# Designing a minibinder against the nickel chaperone HypA

The target was HypA from an unclassified Paludibacterium, a metallochaperone that helps deliver nickel during hydrogenase maturation. The site lay where an exposed β-strand near its C-terminus runs beside a helix.

Target sequence, possibly a single domain of the protein: MHELMLAESVVRIVEQTASRAGASKVTRVRLALGALAHVDADALLYCCQLVARDGPAAGAEYEVERPPAEAWCANCLQLVSPVALAAPCPQCGGFQLDIRAGEEMQVLEIAVA

Starting binder, 74 residues long: DLLGRSGPDAEIELLLPLDPGPGNLITITVTITVTRKDGSESVRTFRRTVNDDSPEDWQELRRVMSRQAELALQ

The two are predicted to dock like this:
């Protein structure tokens, strides 16, 4: 269910962008799903293909980038890579983390033909 | 076919990255690849910044894309 709602949003953006560019067919979609995003990538891609099946993005190939987690640890005064949003700093075990990257859920680009 | 420019000897593929910046400005990099029946390719790449809220900016992008597609087909 969560991935289906996200897929509806992704496909809407893809179809709107293709329409604005004057294209009638989308062949590839590239997504960023950060390491800290709470989404099952395989489930999301399946839902995207299902949602898009009767439109200009039907049959499009999907590519997923997985940007790594980056957080500033105020205790360690350095960047670290936590395993999850609520996880402690992997260096010191503290929770004073400022997330800088890893939460991405966005369409990076589309290919049209 | 993209923009009505595809023919029997060539195909056109555009790659439109979606990287919106603050203030509704989007920088779009367009790569037009014409792939011929023998497998050869002609590639043209250009970049434009459009205001996502401006239909005029999107129309101008389409005009540039059409011109670049014509050049790629030569």
């Amino acid at each position: 269910m969560h991935e289906l709602m996200l897929a509806e949003s992704v496909v809407r953006i893809v179809e709107q962008t293709a329409s604005r560019a004057g294209a009638s067919k989308v062949t590839r979609v590239r997504l960023a799903l950060g390491a800290l995003a709470h989404v099952d990538a395989d489930a999301l891609l399946y839902c995207c293909q299902l949602v898009a099946r009767d439109g200009p993005a039907a049959g499009a190939e999907y590519e997923v980038e997985r940007p790594p987690a980056e957080a500033w640890c105020a205790n360690c005064l350095q960047l670290v890579s936590p395993v999850a949003l609520a996880a402690p700093c992997p260096q010191c075990g503290g929770f004073q983390l400022d997330i800088r990257a890893g939460e991405e859920m966005q369409v990076l680009e589309i290919a049209v033909a | 076919d993209l923009l009505g420019r595809s023919g029997p000897d060539a195909e056109i593929e555009l790659l439109l990255p979606l990287d919106p910046g603050p203030g509704n400005l989007i920088t779009i990099t367009v790569t037009i690849t014409v792939t011929r029946k023998d497998g050869s390719e002609s590639v043209r790449t250009f970049r434009r910044t459009v205001n996502d809220d401006s239909p005029e900016d999107w129309q101008e992008l389409r005009r540039v894309m059409s011109r670049q597609a014509e050049l790629a087909l030569q």

In the starting model, the binder's first strand paired with the target strand spanning L108 to V112. Binder residues D52, W58 and R62 met the target helix at R20 and A21. Every structure and binding effect described here was computed, and none was measured. Each round made one mutation in the running best, initially the starting binder, and compared the two.

## The margins of the paired strand

Round 1 changed I to P at position 12, which was predicted to weaken binding. Binder I12 sat in the first strand and only grazed target V112 and A113. The variant could not be placed on the target with confidence, so its contacts were unknown. Proline lacks a backbone NH and restricts the chain's geometry, so it may have disturbed the strand just ahead of the paired segment.

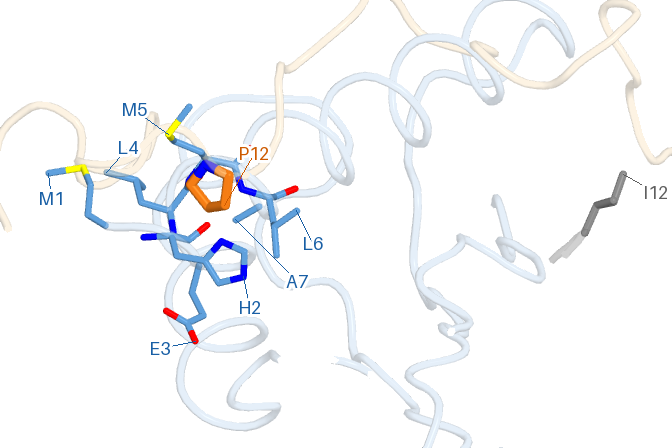
I to P at position 12, with the variant overlaid on the earlier pose near target M1 to A7; in the close-ups, the old side chain is gray, the new one orange and target residues blue. These views use one predicted model apiece and draw its polar contacts as dashes; a bond that most other predictions lack is treated as absent in the text.

Round 2, L to V at position 2, left predicted binding about the same. From the binder's N-terminal loop, L2 had rested against target A23, V112 and A113, whereas the shorter valine only brushed A23. That loss cost little, suggesting that the loop was a minor part of the interface. The starting binder remained the running best.

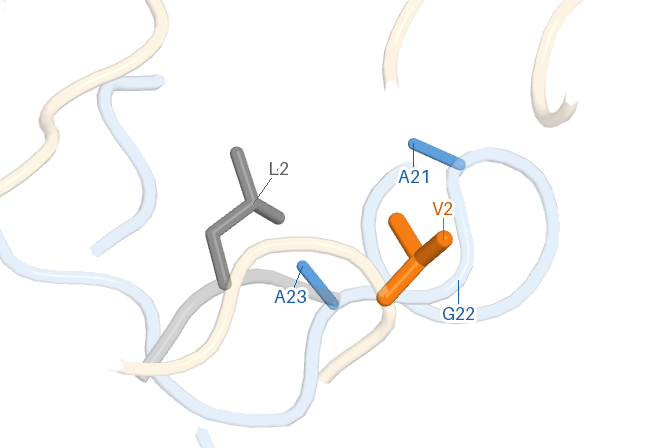
L to V at position 2, with the old binder overlaid on the new pose beside target A21, G22 and A23.

In round 3, R to V at position 62 was inferior by the score. R62 reached from the binder's helix to donate a hydrogen bond to the backbone of target R20 and lie against A21. Carbonyls near the end of a helix often lack partners, and a long arginine can supply one. Valine has neither the reach nor a side-chain donor, which may explain why the variant had no reliable pose.

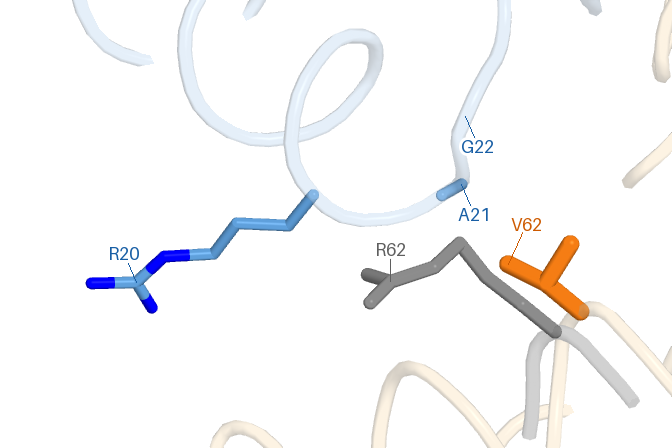
R to V at position 62, near target R20, A21 and G22.

## Side chains along the paired strand

Round 4 replaced L with F at position 18, giving what was expected to be a weaker binder. Binder L18 formed a backbone hydrogen bond with target L108 while its side chain leaned on T17 in the target helix. With phenylalanine, the model no longer settled on a binding arrangement. A rigid ring may have fitted poorly where the helix and strand came together.

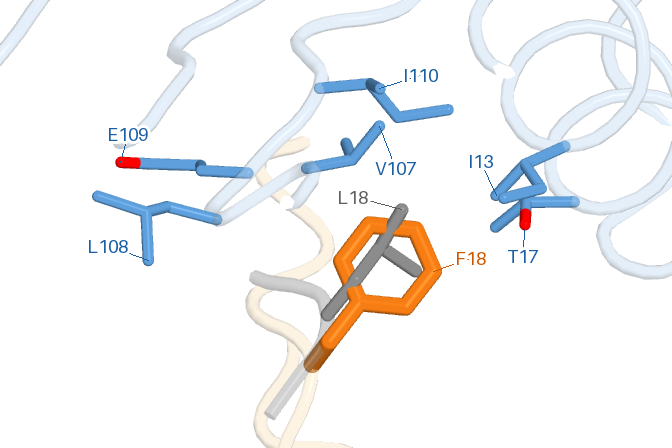
L to F at position 18, among target I13, T17 and V107 to I110.

The mutation in round 5 was L to W at position 16, and it was expected to hurt. Binder L16 lay in the middle of the pairing, bonded backbone to backbone with target I110 and in side-chain contact with I110 and V112. The variant's placement was uncertain. Tryptophan is also hydrophobic but much larger, and it plausibly crowded the two strands apart.

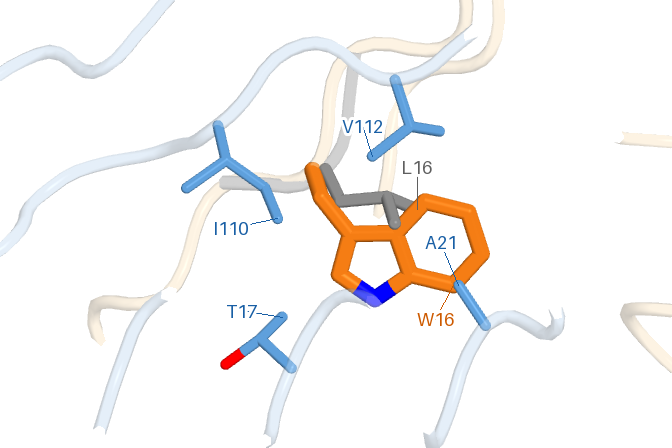
L to W at position 16, with target T17, A21, I110 and V112.

Changing E to Y at position 13 in round 6 was predicted to weaken binding. Binder E13 had formed a salt bridge with target R28, hydrogen-bonded to T27 and touched A111. No trustworthy pose emerged for the tyrosine variant. Its neutral ring could not reproduce the charge pairing, a likely reason for the decline.

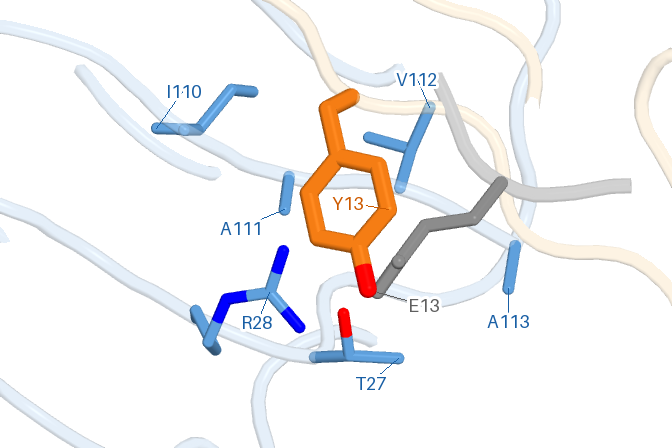
E to Y at position 13, with the variant overlaid on the earlier pose by target T27, R28 and I110 to A113.

Round 7 tried L to K at position 14, which was inferior by the score. Binder L14 had met target V112 through both a backbone hydrogen bond and side-chain packing. The lysine variant was not docked with any certainty. A charged group beside valine and a backbone pairing would probably have shed water without gaining a compensating partner.

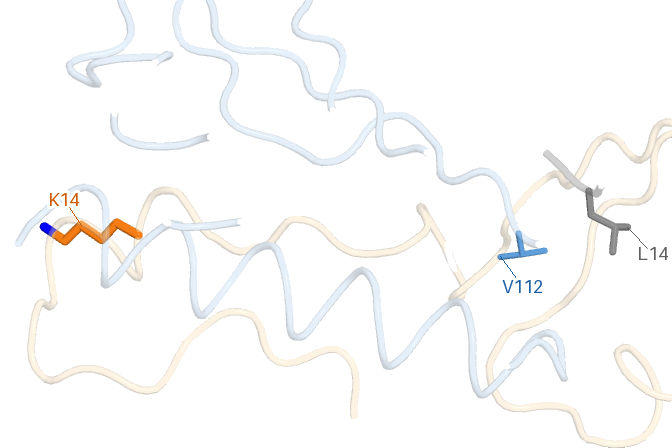
L to K at position 14, with the variant overlaid on the earlier pose next to target V112.

With E to D at position 13, round 8 produced a design expected to be a weaker binder. Aspartate kept the negative charge with which glutamate had engaged target R28, yet the pose again became uncertain. It is one methylene shorter and less suited to β-strands. Together with the tyrosine result, this suggested that the position needed reach as well as charge.

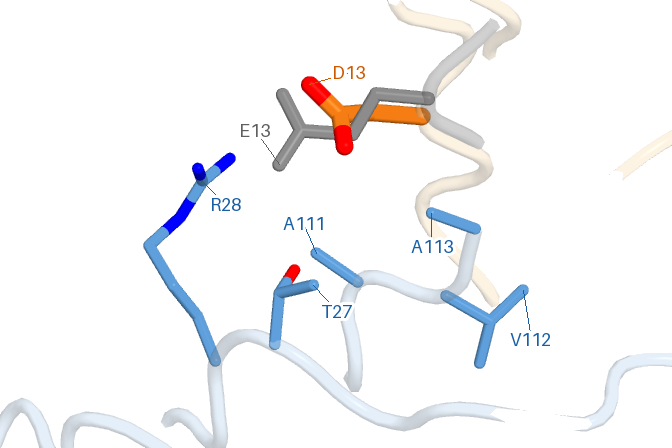
E to D at position 13, near target T27, R28 and A111 to A113.

Round 9 made the mutation L to Y at position 18, and this was expected to hurt. Leucine's contacts with target T17 and L108 gave way to an arrangement too uncertain to interpret. Both tyrosine and phenylalanine had now fared worse here, pointing to the shared ring as the problem. None of these mutations was carried forward.

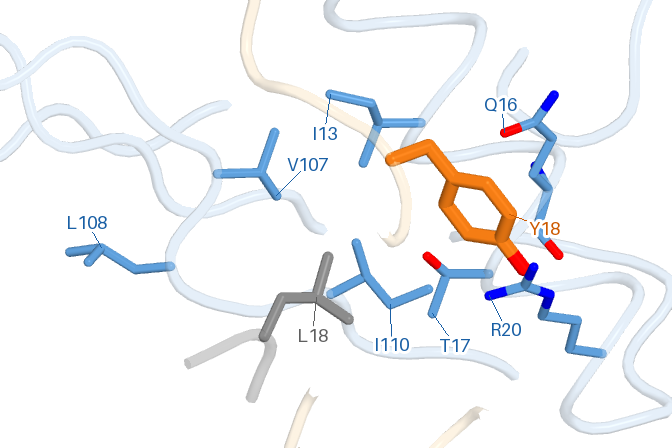
L to Y at position 18, with the variant overlaid on the earlier pose among target I13, Q16, T17, R20, V107, L108 and I110.

## The middle of the strand, from V112 to E109

In round 10, P to R at position 17 was predicted to strengthen binding by a large margin. Binder P17 had packed against target E109, and arginine did the same, with no salt bridge seen. Binder L16 also lost its side-chain contact with target I110, so the contacts did not explain the gain. One possibility was that removing proline restored a backbone NH and let the strand adopt a more regular shape between the paired residues 16 and 18. This design became the running best.

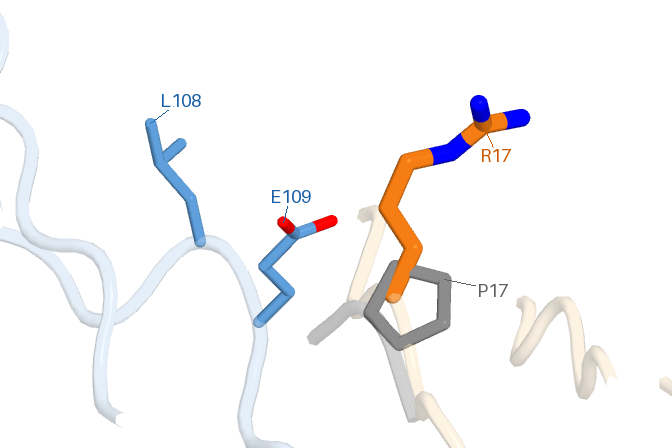
P to R at position 17, beside target L108 and E109.

Round 11 exchanged R for L at position 17 and came out about level by the score. Leucine also lay against target E109, and binder L16 regained its packing with I110. Since an uncharged residue served about as well, the previous gain probably owed more to losing proline than to adding a positive charge. The running best kept R17.

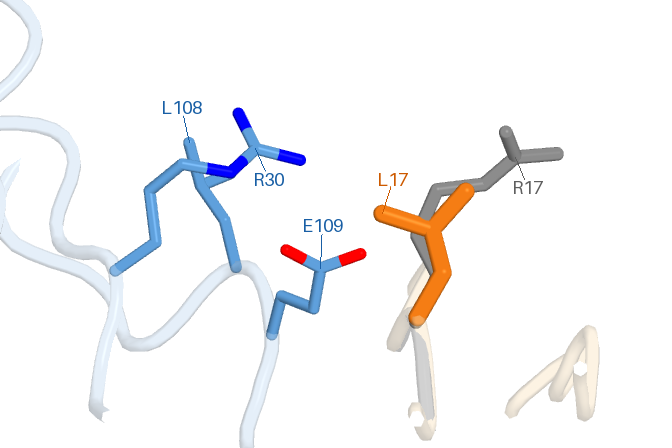
R to L at position 17, with target R30, L108 and E109.

Round 12 brought L to M at position 14, and the result was expected to be a stronger binder. Before and after, the residue's only steady contact was its backbone hydrogen bond with target V112. Elsewhere, binder R62 gained contact with target G22, while binder R17 lost contact with E109. These shifts offered no clear explanation, although flexible, uncharged methionine may have settled into this nonpolar spot more easily than branched leucine or charged lysine. M14 joined R17 in the running best.

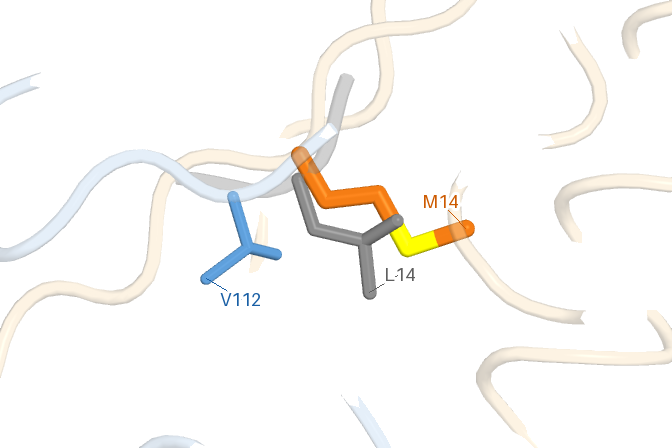
L to M at position 14, next to target V112.

For round 13, L to I at position 16 had no appreciable effect on predicted binding. Isoleucine preserved the backbone bond to target I110 and added packing against T17 and I110. Binder M14 gained contact with target V112, but binder R62 lost its hydrogen bond to the R20 backbone, so gains and losses may have cancelled. Unlike tryptophan, a side chain of leucine's size was tolerated. L16 was retained.

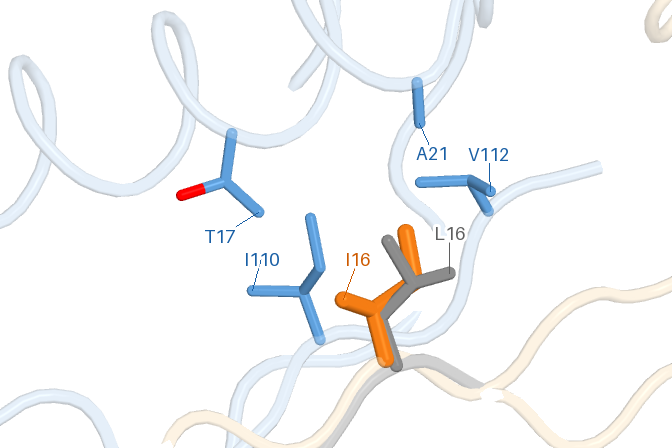
L to I at position 16, among target T17, A21, I110 and V112.

## The surface around the target helix

Round 14, L to F at position 3, was expected neither to help nor to hurt. In the binder's N-terminal loop, L3 had made no lasting contact with the target, and phenylalanine only skimmed A21. As at position 2, the loop seemed to matter little, and the mutation was not kept.

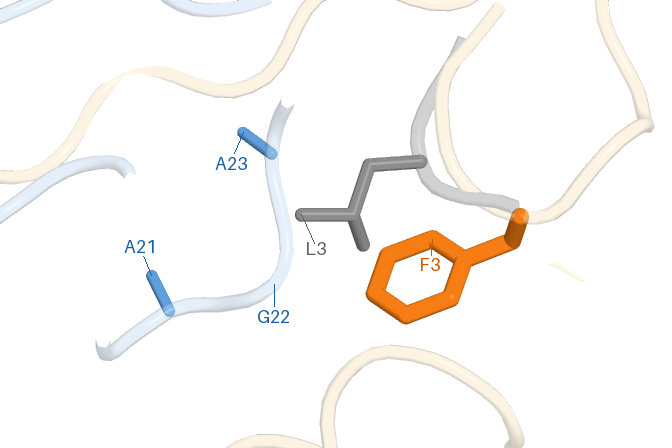
L to F at position 3, near target A21, G22 and A23.

M to I at position 65, in round 15, left the expected binding strength essentially unchanged. Both residues packed from the binder's helix against target A21, a small nonpolar surface that apparently accepted either shape. Binder M14 gained contact with target V112, and binder L16 with A21 and I110, yet the added contacts brought no clear benefit. The running best kept M65.

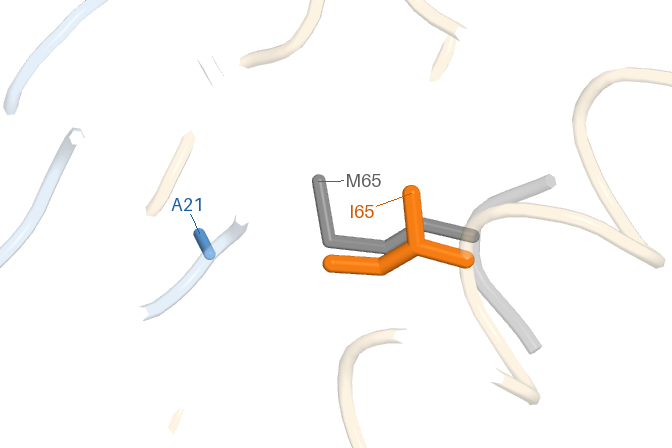
M to I at position 65, against target A21.

Round 16 converted E to Q at position 41 and was comparable by the score. This position lay in the binder's third strand, and neither residue held a steady contact with the target. Removing a charge away from the interface evidently made little difference, and E41 stayed.

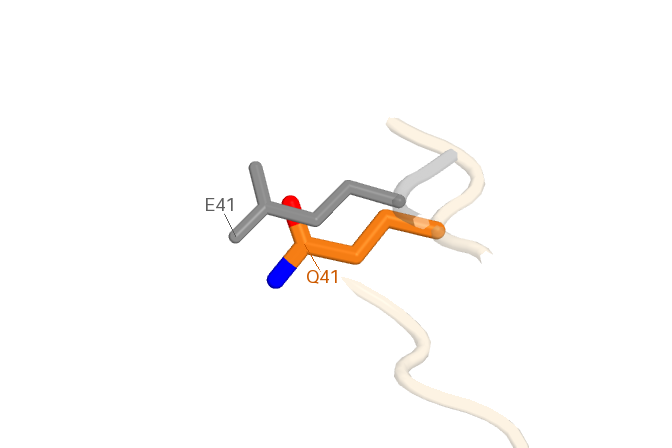
E to Q at position 41, with no target residue close enough to be drawn.

In round 17, L to N at position 18 was predicted to weaken binding sharply. Asparagine formed a hydrogen bond to target T17, but leucine's packing on T17 and its backbone bond to L108 both disappeared. Binder L16 gained contact with target V112, while binder R62 lost G22. The new polar contact apparently could not make up for loosening this end of the strand pairing. With the aromatic results, this suggested a need for a medium-sized aliphatic side chain, and the mutation was discarded.

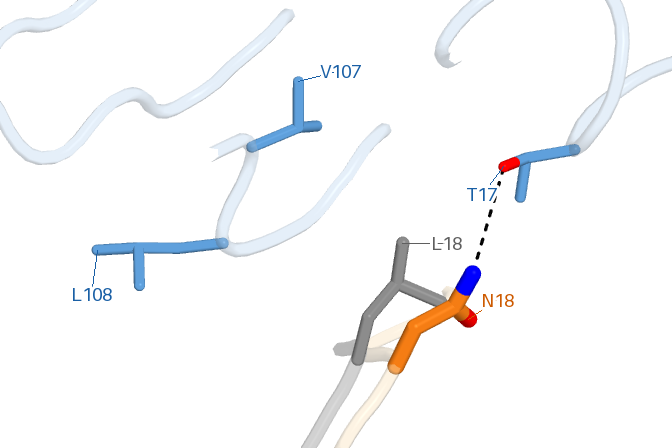
L to N at position 18, with target T17, V107 and L108.

## The interface as a whole

The best design overall came from round 12 and carried two mutations, P to R at position 17 and L to M at position 14. It was expected to be a much stronger binder than the starting design, and its interface was modelled with confidence.

Its sequence: DLLGRSGPDAEIEMLLRLDPGPGNLITITVTITVTRKDGSESVRTFRRTVNDDSPEDWQELRRVMSRQAELALQ

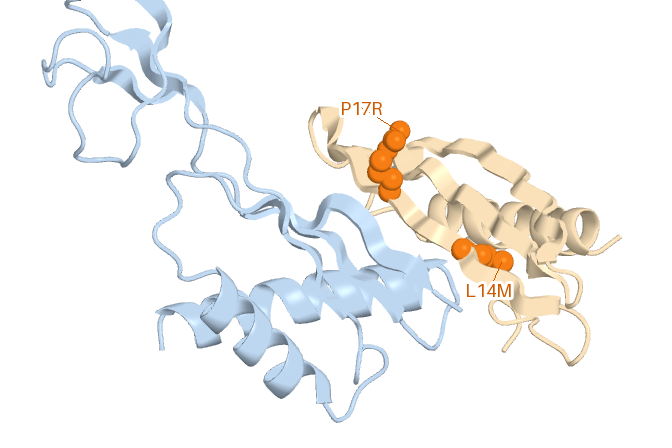
The whole final complex, with the target pale blue, the binder pale orange and the side chains that differ from the start shown as orange spheres.

The predictions favored a binder strand whose positions 14, 16 and 18 paired through the backbone with target V112, I110 and L108. All three preferred uncharged, non-aromatic, hydrophobic side chains: methionine at 14, leucine or isoleucine at 16, and leucine at 18. On the strand's other face, position 13 favored glutamate opposite target R28, and position 17 accepted arginine or leucine. Binder L15 packed on target E109 and A111 but was never varied.

At the target helix, the predictions favored arginine at binder position 62 to reach the R20 backbone, and either methionine or isoleucine at 65 against A21. Binder D52 formed a salt bridge with target R20 and binder W58 packed against it, though neither was tested. The choices to avoid, by these predictions, were proline at 12 or 17, aspartate or tyrosine at 13, lysine at 14, tryptophan at 16, an aromatic ring or asparagine at 18, and valine at 62.